Client: What surface of the target does this binder cover?

Consultant: The target is an Acinetobacter protein of the nuclear transport factor 2 family. The 84-residue minibinder lays its third helix and tail across a patch of aromatic and aliphatic side chains, bordered by loops. All structures and binding outcomes here come from computation, not measurement.

Client: The target sequence is: MLFKIKQWDRAIESLDLQAITDMCSDHFKVFDVSSQQNNVSEFKQLWEKYSGDFVDDVRVYRRKVEIHAKSDLAFMHCYSKIDYADTTRALNLPWCRTTFCFEKIQGKWKVAHQHISIPNSLH

The starting binder is: NPEFERLAKELQRRFDQLAEDFQSGKVSRAEALKEFRKLADDFEELIEKARAAGDPNADRYQQIYLEQYYNISMAALFRVKKNQ

Modelled complex:
Amino acid sequence: MLFKIKQWDRAIESLDLQAITDMCSDHFKVFDVSSQQNNVSEFKQLWEKYSGDFVDDVRVYRRKVEIHAKSDLAFMHCYSKIDYADTTRALNLPWCRTTFCFEKIQGKWKVAHQHISIPNSLH
Amino acid sequence: NPEFERLAKELQRRFDQLAEDFQSGKVSRAEALKEFRKLADDFEELIEKARAAGDPNADRYQQIYLEQYYNISMAALFRVKKNQ
């Protein structure tokens, strides 16, 4: 499961929409901070507006990763953020609470859901 | 407090305008980041004043601010295509 999450993060960092699409189940839905994508097609459309021509090195950071898995269903929660790899350019985004839900389809783990929120309380 | 509410709405409008100006190319990335930091400071000051005054809307102003911060930051991280 941790390997699947790392694959997802590498695909995001490289804007590899094909890899992301291949990792999604038919039930894929995202509740993002201020938007929602109801299927993989809407998610792909959102990311297609971003160009790799001008993207600097970007990293997905995760902390306090917890994974809970059964035979055909799993979920992970963590704190996450995306920022520039060059810390002199960091935007200092708040850590978001992130949940992934996975389902096994024909022996393969697929991402079925992602929920991303900003905690409403300050530190 | 109606003064805090008016200022929060104005700051939210300025954030929205900045995002639009950046996406349309009216401002450079460097100019956008500079204005973004100024808006962030102003919004944080509003939130601090609202909390000090015991305004029940202080948490709502915080949520609006954090969502605006996230949206602009995501746009800056992944450059938006201009010519479709």

How does the binder fare with Asp16→Glu + Ala76→Leu?

Consultant: It shows a large predicted gain and becomes the incumbent, the design to beat. Leu76 keeps alanine's backbone hydrogen bond to target Tyr84 and also reaches target Leu91, while binder Met74 settles against target Ile82 and Leu93. Position 16, in the first helix, makes no lasting contact either way. Added nonpolar packing is the likely cause, though neither replacement is tested alone.

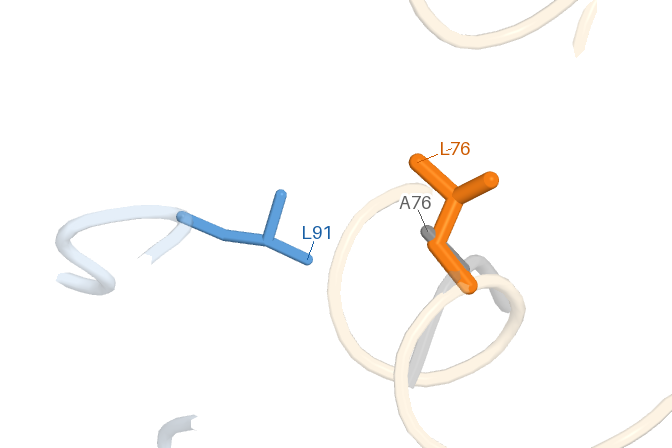
Ala76→Leu beside target Leu91, with the old side chain gray, the new one orange and target residues blue. Here and below, any dashes link polar atoms that lie close in one sampled model; some don't hold up in repeat predictions, and the text doesn't count them.

Client: What about Tyr69→Lys + Ala75→Pro, both in the third helix?

Consultant: Predicted binding is about level, so neither is kept. Tyr69 hydrogen-bonds to the backbone of target Leu91; lysine bonds to that of Asn92 instead and lies against Leu93. Proline rests on target Tyr50, which alanine only grazes. Binder Ser73 and Met74 lose some packing, perhaps cancelling any benefit.

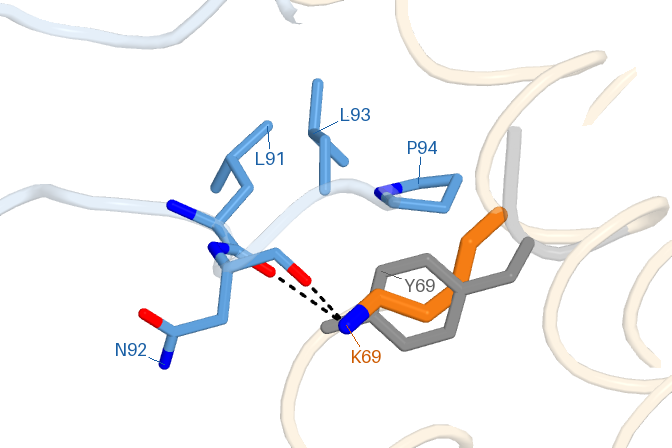
Tyr69→Lys with target Leu91, Asn92, Leu93 and Pro94.

Client: And Arg51→Glu + Lys81→Tyr?

Consultant: That is a poorer predicted binder, and the incumbent stays. In the second helix, Arg51 touches target His123, a contact glutamate gives up. In the tail, position 81 moves from target Ser51 to Gly52, which has no side chain to meet a ring. Binder Met74 also loses target Ile82 and Leu93. Either replacement could be responsible.

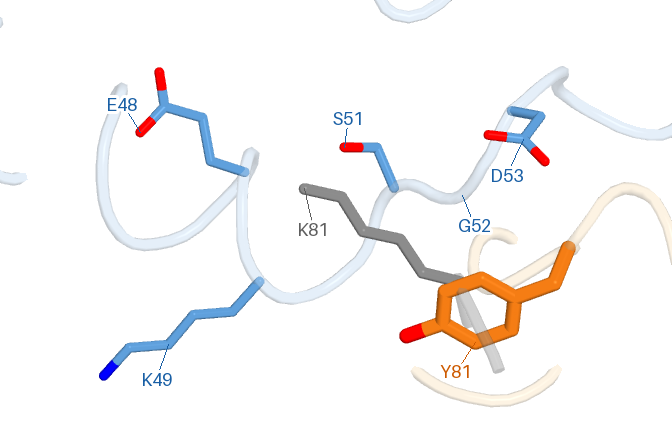
Lys81→Tyr near target Lys49, Ser51, Gly52 and Asp53.

Client: What happens with Leu77→Glu + Arg79→Val?

Consultant: A large predicted loss, with no reliable placement of the binder. Leu77, in the third helix, normally nestles among target Ile82, Asp83, Tyr84, Leu91 and Leu93, whereas Arg79 in the tail only brushes target Tyr50 and Val55. Putting a charge into that mostly greasy pocket is the likelier problem.

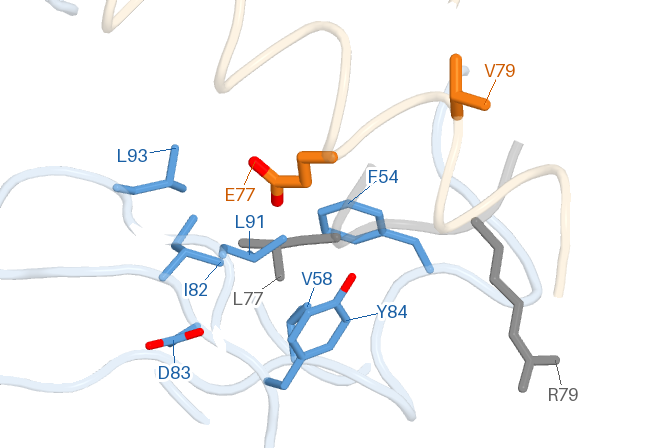
Leu77→Glu + Arg79→Val, with target residues including Ile82, Tyr84, Leu91 and Leu93.

Client: And Leu77→Gln + Arg79→Tyr?

Consultant: This too is predicted to bind far more weakly, and its position on the target is uncertain. Glutamine is neutral, so charge alone cannot explain both results. I infer that the pocket disfavors polar groups, although position 79 changes both times. Neither pair is kept.

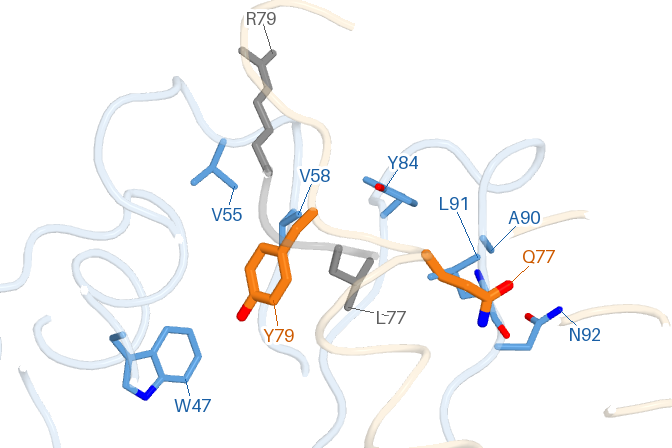
Leu77→Gln + Arg79→Tyr laid onto the earlier design's pose, near target Val55, Val58, Tyr84 and Leu91.

Client: What does Ala75→Pro do alone?

Consultant: It brings a large predicted loss and is dropped. Alanine only skims target Tyr50, and the proline variant has no dependable pose to inspect. Proline lacks a backbone hydrogen-bond donor and can bend a helix. Yet it is tolerated alongside Lys69, so its cost appears to depend on the surrounding sequence.

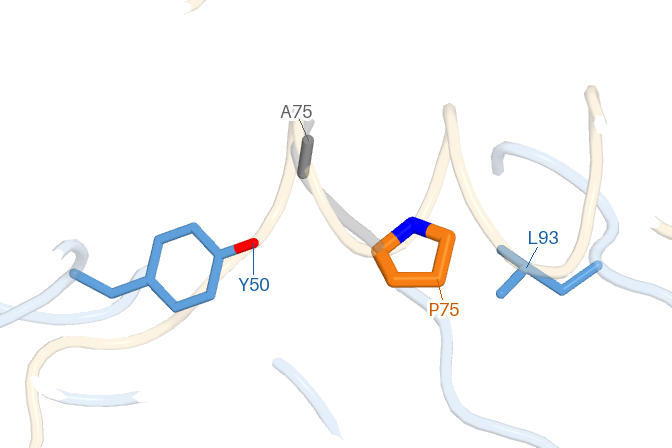
Ala75→Pro laid onto the earlier design's pose, with target Tyr50 and Leu93.

Client: How about Ser73→Gly?

Consultant: This is a better predicted binder and the new incumbent. Serine lies against target Leu91 and Leu93, which glycine hardly reaches. Meanwhile, binder Tyr70 gains target Pro94, and Phe78 trades packing with target Tyr50 for Ile12 and a backbone hydrogen bond to Gly52. Binder Leu76 loses its bond to target Tyr84. Removing a polar side chain beside two leucines, or loosening the helix, may let the neighbors seat better.

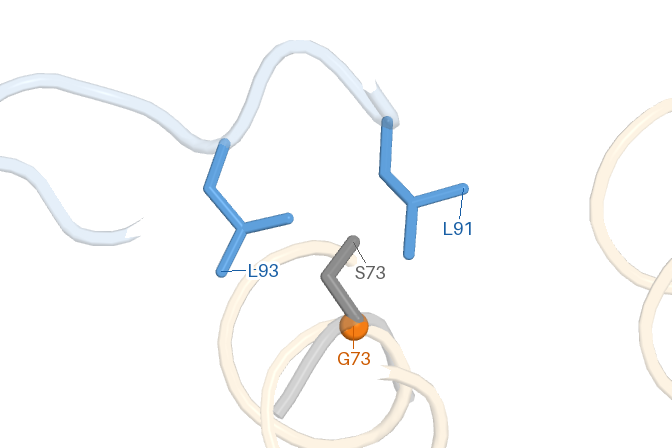
Ser73→Gly beside target Leu91 and Leu93.

Client: With Gly73 in place, what does Tyr69→Lys + Ala75→Pro do?

Consultant: Now the pair gives a predicted gain, and both join the incumbent. Lys69 exchanges tyrosine's hydrogen bond and packing along target Leu91 to Leu93 for a bond to the Asn92 backbone. Pro75 meets target Tyr50, where alanine has no lasting contact. In the second helix, binder Phe36 reaches target Leu91, and Arg37 bonds to the backbone of target Arg89 and Ala90, though some contacts elsewhere go. Flexible glycine may help the helix accommodate proline. The same pair is neutral with Ser73, so context matters.

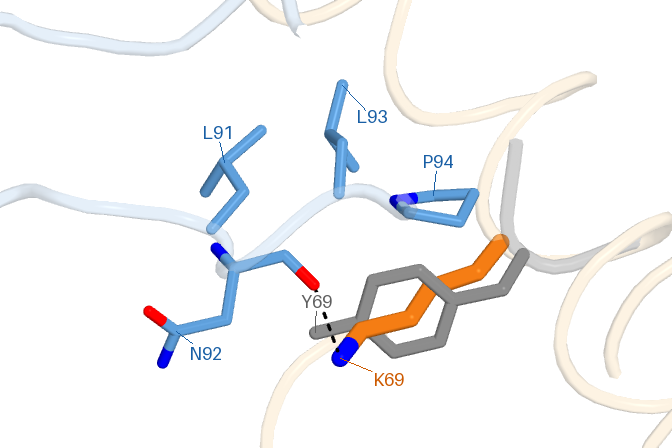
Tyr69→Lys against the target loop of Leu91, Asn92, Leu93 and Pro94.

Client: What about Phe78→Glu?

Consultant: It is predicted to bind more weakly and is set aside. At the end of the third helix, Phe78 fills a pocket of target Ile12, Leu15, Trp47, Tyr50, Val55, Val58 and Ile82. Glutamate manages only a glancing contact with Tyr50. A carboxylate favors water, so the loss plausibly comes from leaving that hydrophobic pocket unfilled.

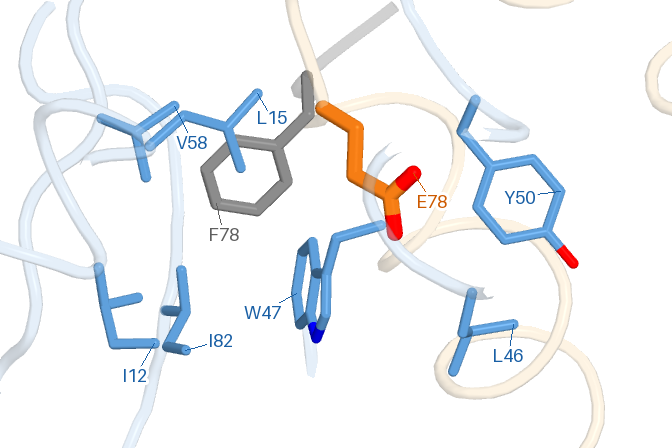
Phe78→Glu among target Ile12, Leu15, Trp47, Tyr50, Val58 and Ile82.

Client: And Tyr70→His + Leu77→Ile?

Consultant: The result is a predicted loss, so the incumbent stands. The shorter histidine keeps target Val33 and Pro94 but loses tyrosine's hydrogen bond to Asp32 and its contact with Cys96. Isoleucine, which branches nearer the backbone, retains most of leucine's partners but misses target Ile82. Reach and shape seem to matter, though I cannot divide the loss between them.

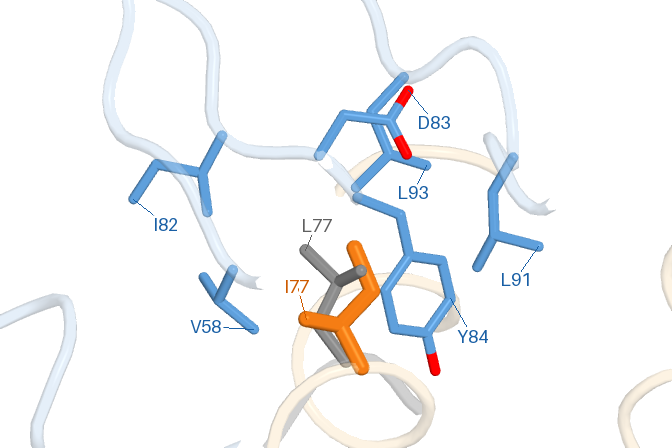
Leu77→Ile with target Val58, Ile82, Asp83, Tyr84, Leu91 and Leu93.

Client: How does Gln23→Arg + Leu39→Ile compare?

Consultant: Predicted binding hardly moves, and neither is adopted. These positions, in the first and second helices, have no persistent target contact before or after. Elsewhere, binder Arg29 gains a salt bridge to target Asp56 while a few backbone hydrogen bonds disappear, with no net benefit.

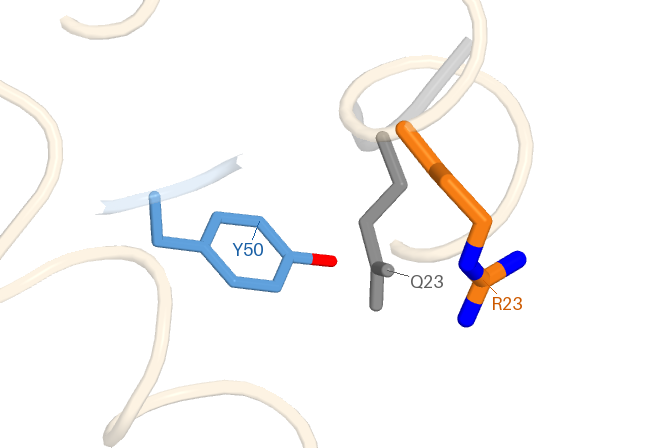
Gln23→Arg with target Tyr50.

Client: Leu33→Ile + Gln62→Asn?

Consultant: It is a predicted tie, and the incumbent remains. Position 33, in the second helix, grazes target Leu91 with either side chain, and isoleucine also brushes Tyr84. Asn62, in the third helix, just reaches target Ser121, where glutamine has no regular partner. Conservative replacements at the rim probably alter too little to matter.

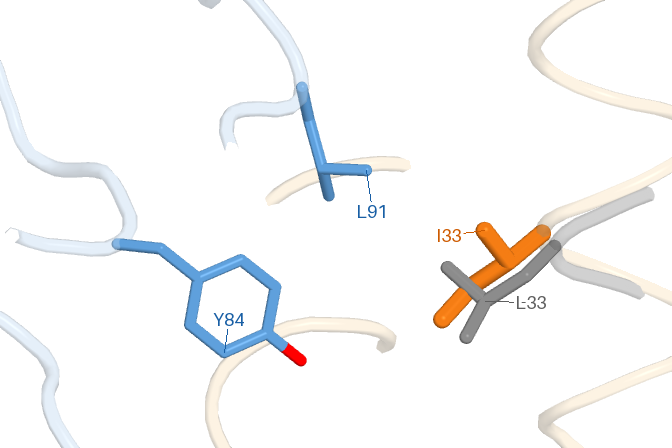
Leu33→Ile near target Tyr84 and Leu91.

Client: What comes of Leu76→Tyr + Leu77→Phe?

Consultant: A much poorer predicted binder, in a shifted pose, which is not kept. Tyr76 leaves the edge of target Tyr84 and Leu91 for Leu15, Trp47 and Tyr50, hydrogen-bonding to the Ile12 backbone. That is the pocket binder Phe78 holds in the incumbent. Phe77 abandons leucine's pocket and only skims target Tyr50. The two rings may be too bulky for the original arrangement.

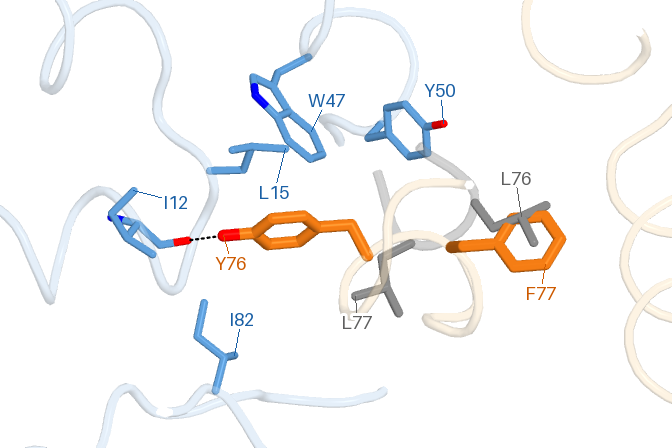
Leu76→Tyr + Leu77→Phe, with the old binder laid onto the new pose, near target Ile12, Leu15, Trp47, Tyr50 and Ile82.

Client: And Arg29→Asp + Asn71→His?

Consultant: There is no clear predicted change, so neither carries forward. Arg29, in the second helix, hydrogen-bonds to target Tyr84 but sits near the positive Arg89; aspartate gives up both the bond and the repulsion. His71 loses asparagine's hydrogen bond to target Ser34. Either these bonds contribute little, or the relieved repulsion offsets their loss.

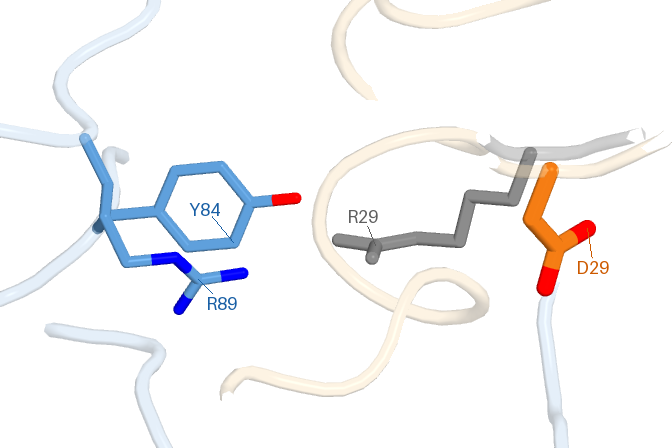
Arg29→Asp with target Tyr84 and Arg89.

Client: What about Arg29→Lys + Arg37→His?

Consultant: Predicted binding is much the same, and the incumbent holds. Lys29 preserves the bond to target Tyr84 without the close approach to Arg89. His37 loses arginine's bonds to the backbone of target Arg89 and Ala90, staying only loosely beside that loop. Those bonds therefore look dispensable, at least in this pairing.

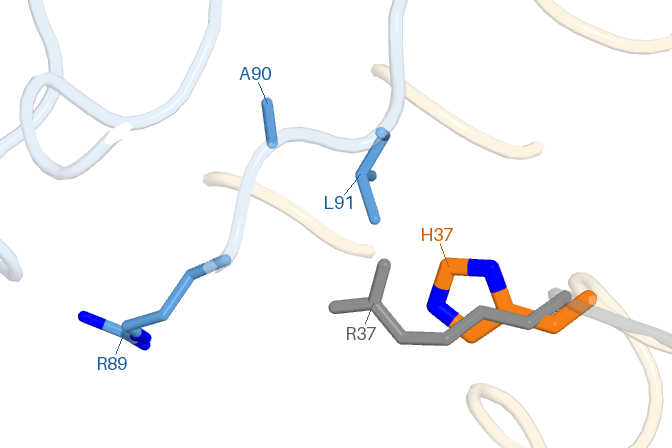
Arg37→His beside target Arg89, Ala90 and Leu91.

Client: How does Phe78→Tyr + Lys81→Ala do?

Consultant: It is predicted to bind about as well, and is not adopted. Tyrosine keeps a ring against target Leu15, Trp47, Tyr50, Val55 and Val58, and its hydroxyl bonds to the Ile12 backbone, though packing with Ile12 and Ile82 lapses. Unlike glutamate, it still occupies the pocket, which probably explains the tolerance. Position 81 merely brushes target Asp53 and Phe54 either way.

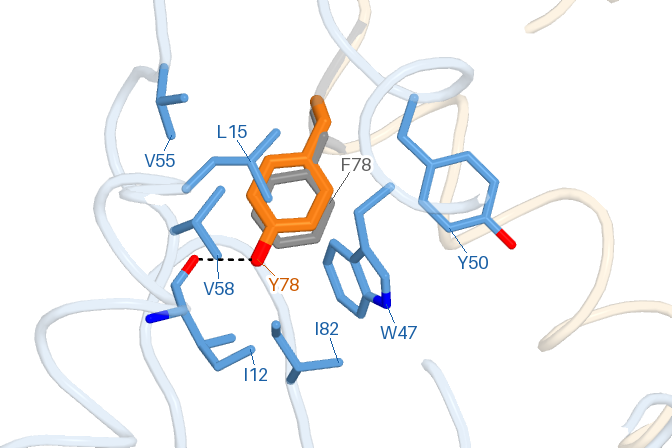
Phe78→Tyr among target Ile12, Leu15, Trp47, Tyr50, Val55, Val58 and Ile82.

Client: And Arg79→Gln + Val80→Ser?

Consultant: The prediction is essentially unchanged, and neither is retained. Gln79 loses arginine's packing and backbone bond with target Tyr50. Ser80 loses valine's backbone bonds to target Asp53 and Phe54 and its packing against Phe54, which binder Lys81 takes up. The tail seems adaptable, which supports, without proving, Leu77 as the source of the large predicted losses when positions 77 and 79 change together.

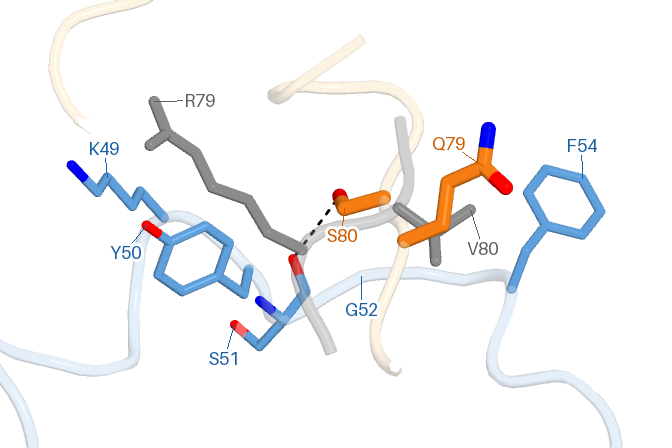
Arg79→Gln + Val80→Ser, with the old binder laid onto the new pose, near target Tyr50, Ser51, Gly52 and Phe54.

Client: Which design is best overall?

Consultant: The incumbent, carrying Asp16→Glu + Tyr69→Lys + Ser73→Gly + Ala75→Pro + Ala76→Leu. It is predicted to bind far more tightly than the start, with a confidently modelled interface. Its sequence is: NPEFERLAKELQRRFEQLAEDFQSGKVSRAEALKEFRKLADDFEELIEKARAAGDPNADRYQQIYLEQKYNIGMPLLFRVKKNQ

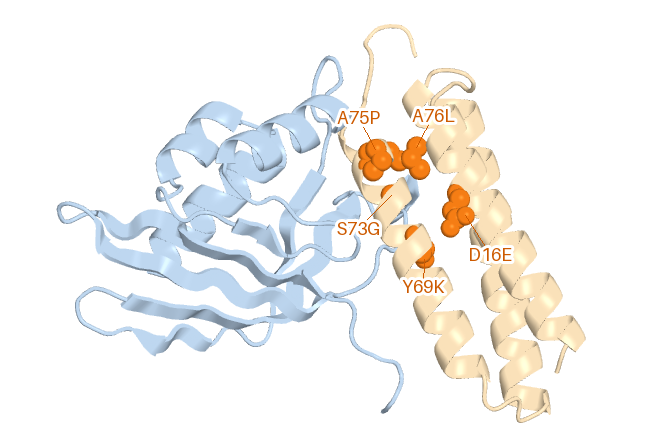
The final complex, with the target pale blue, the binder pale orange and side chains that differ from the start as orange spheres.

Client: So what does this target want from a binder?

Consultant: The predictions favor hydrophobic anchors on the third helix. Binder position 78 suits phenylalanine or tyrosine in the pocket around target Leu15, Trp47 and Tyr50. Position 77 suits leucine among target Ile82, Tyr84, Leu91 and Leu93. Tyrosine at 70, reaching target Asp32, looks worth keeping, and Met74 adds nonpolar contact with target Trp47 and Ile82.

Around these, they favor glycine at 73, probably leucine at 76, and Lys69 with Pro75 once Gly73 is present. The polar contacts at binder positions 29, 37, 71, 79 and 80 appear more negotiable. They disfavor glutamate at 78, proline at 75 without its companions and, judging from paired replacements, polar side chains at 77 or bulky rings at both 76 and 77.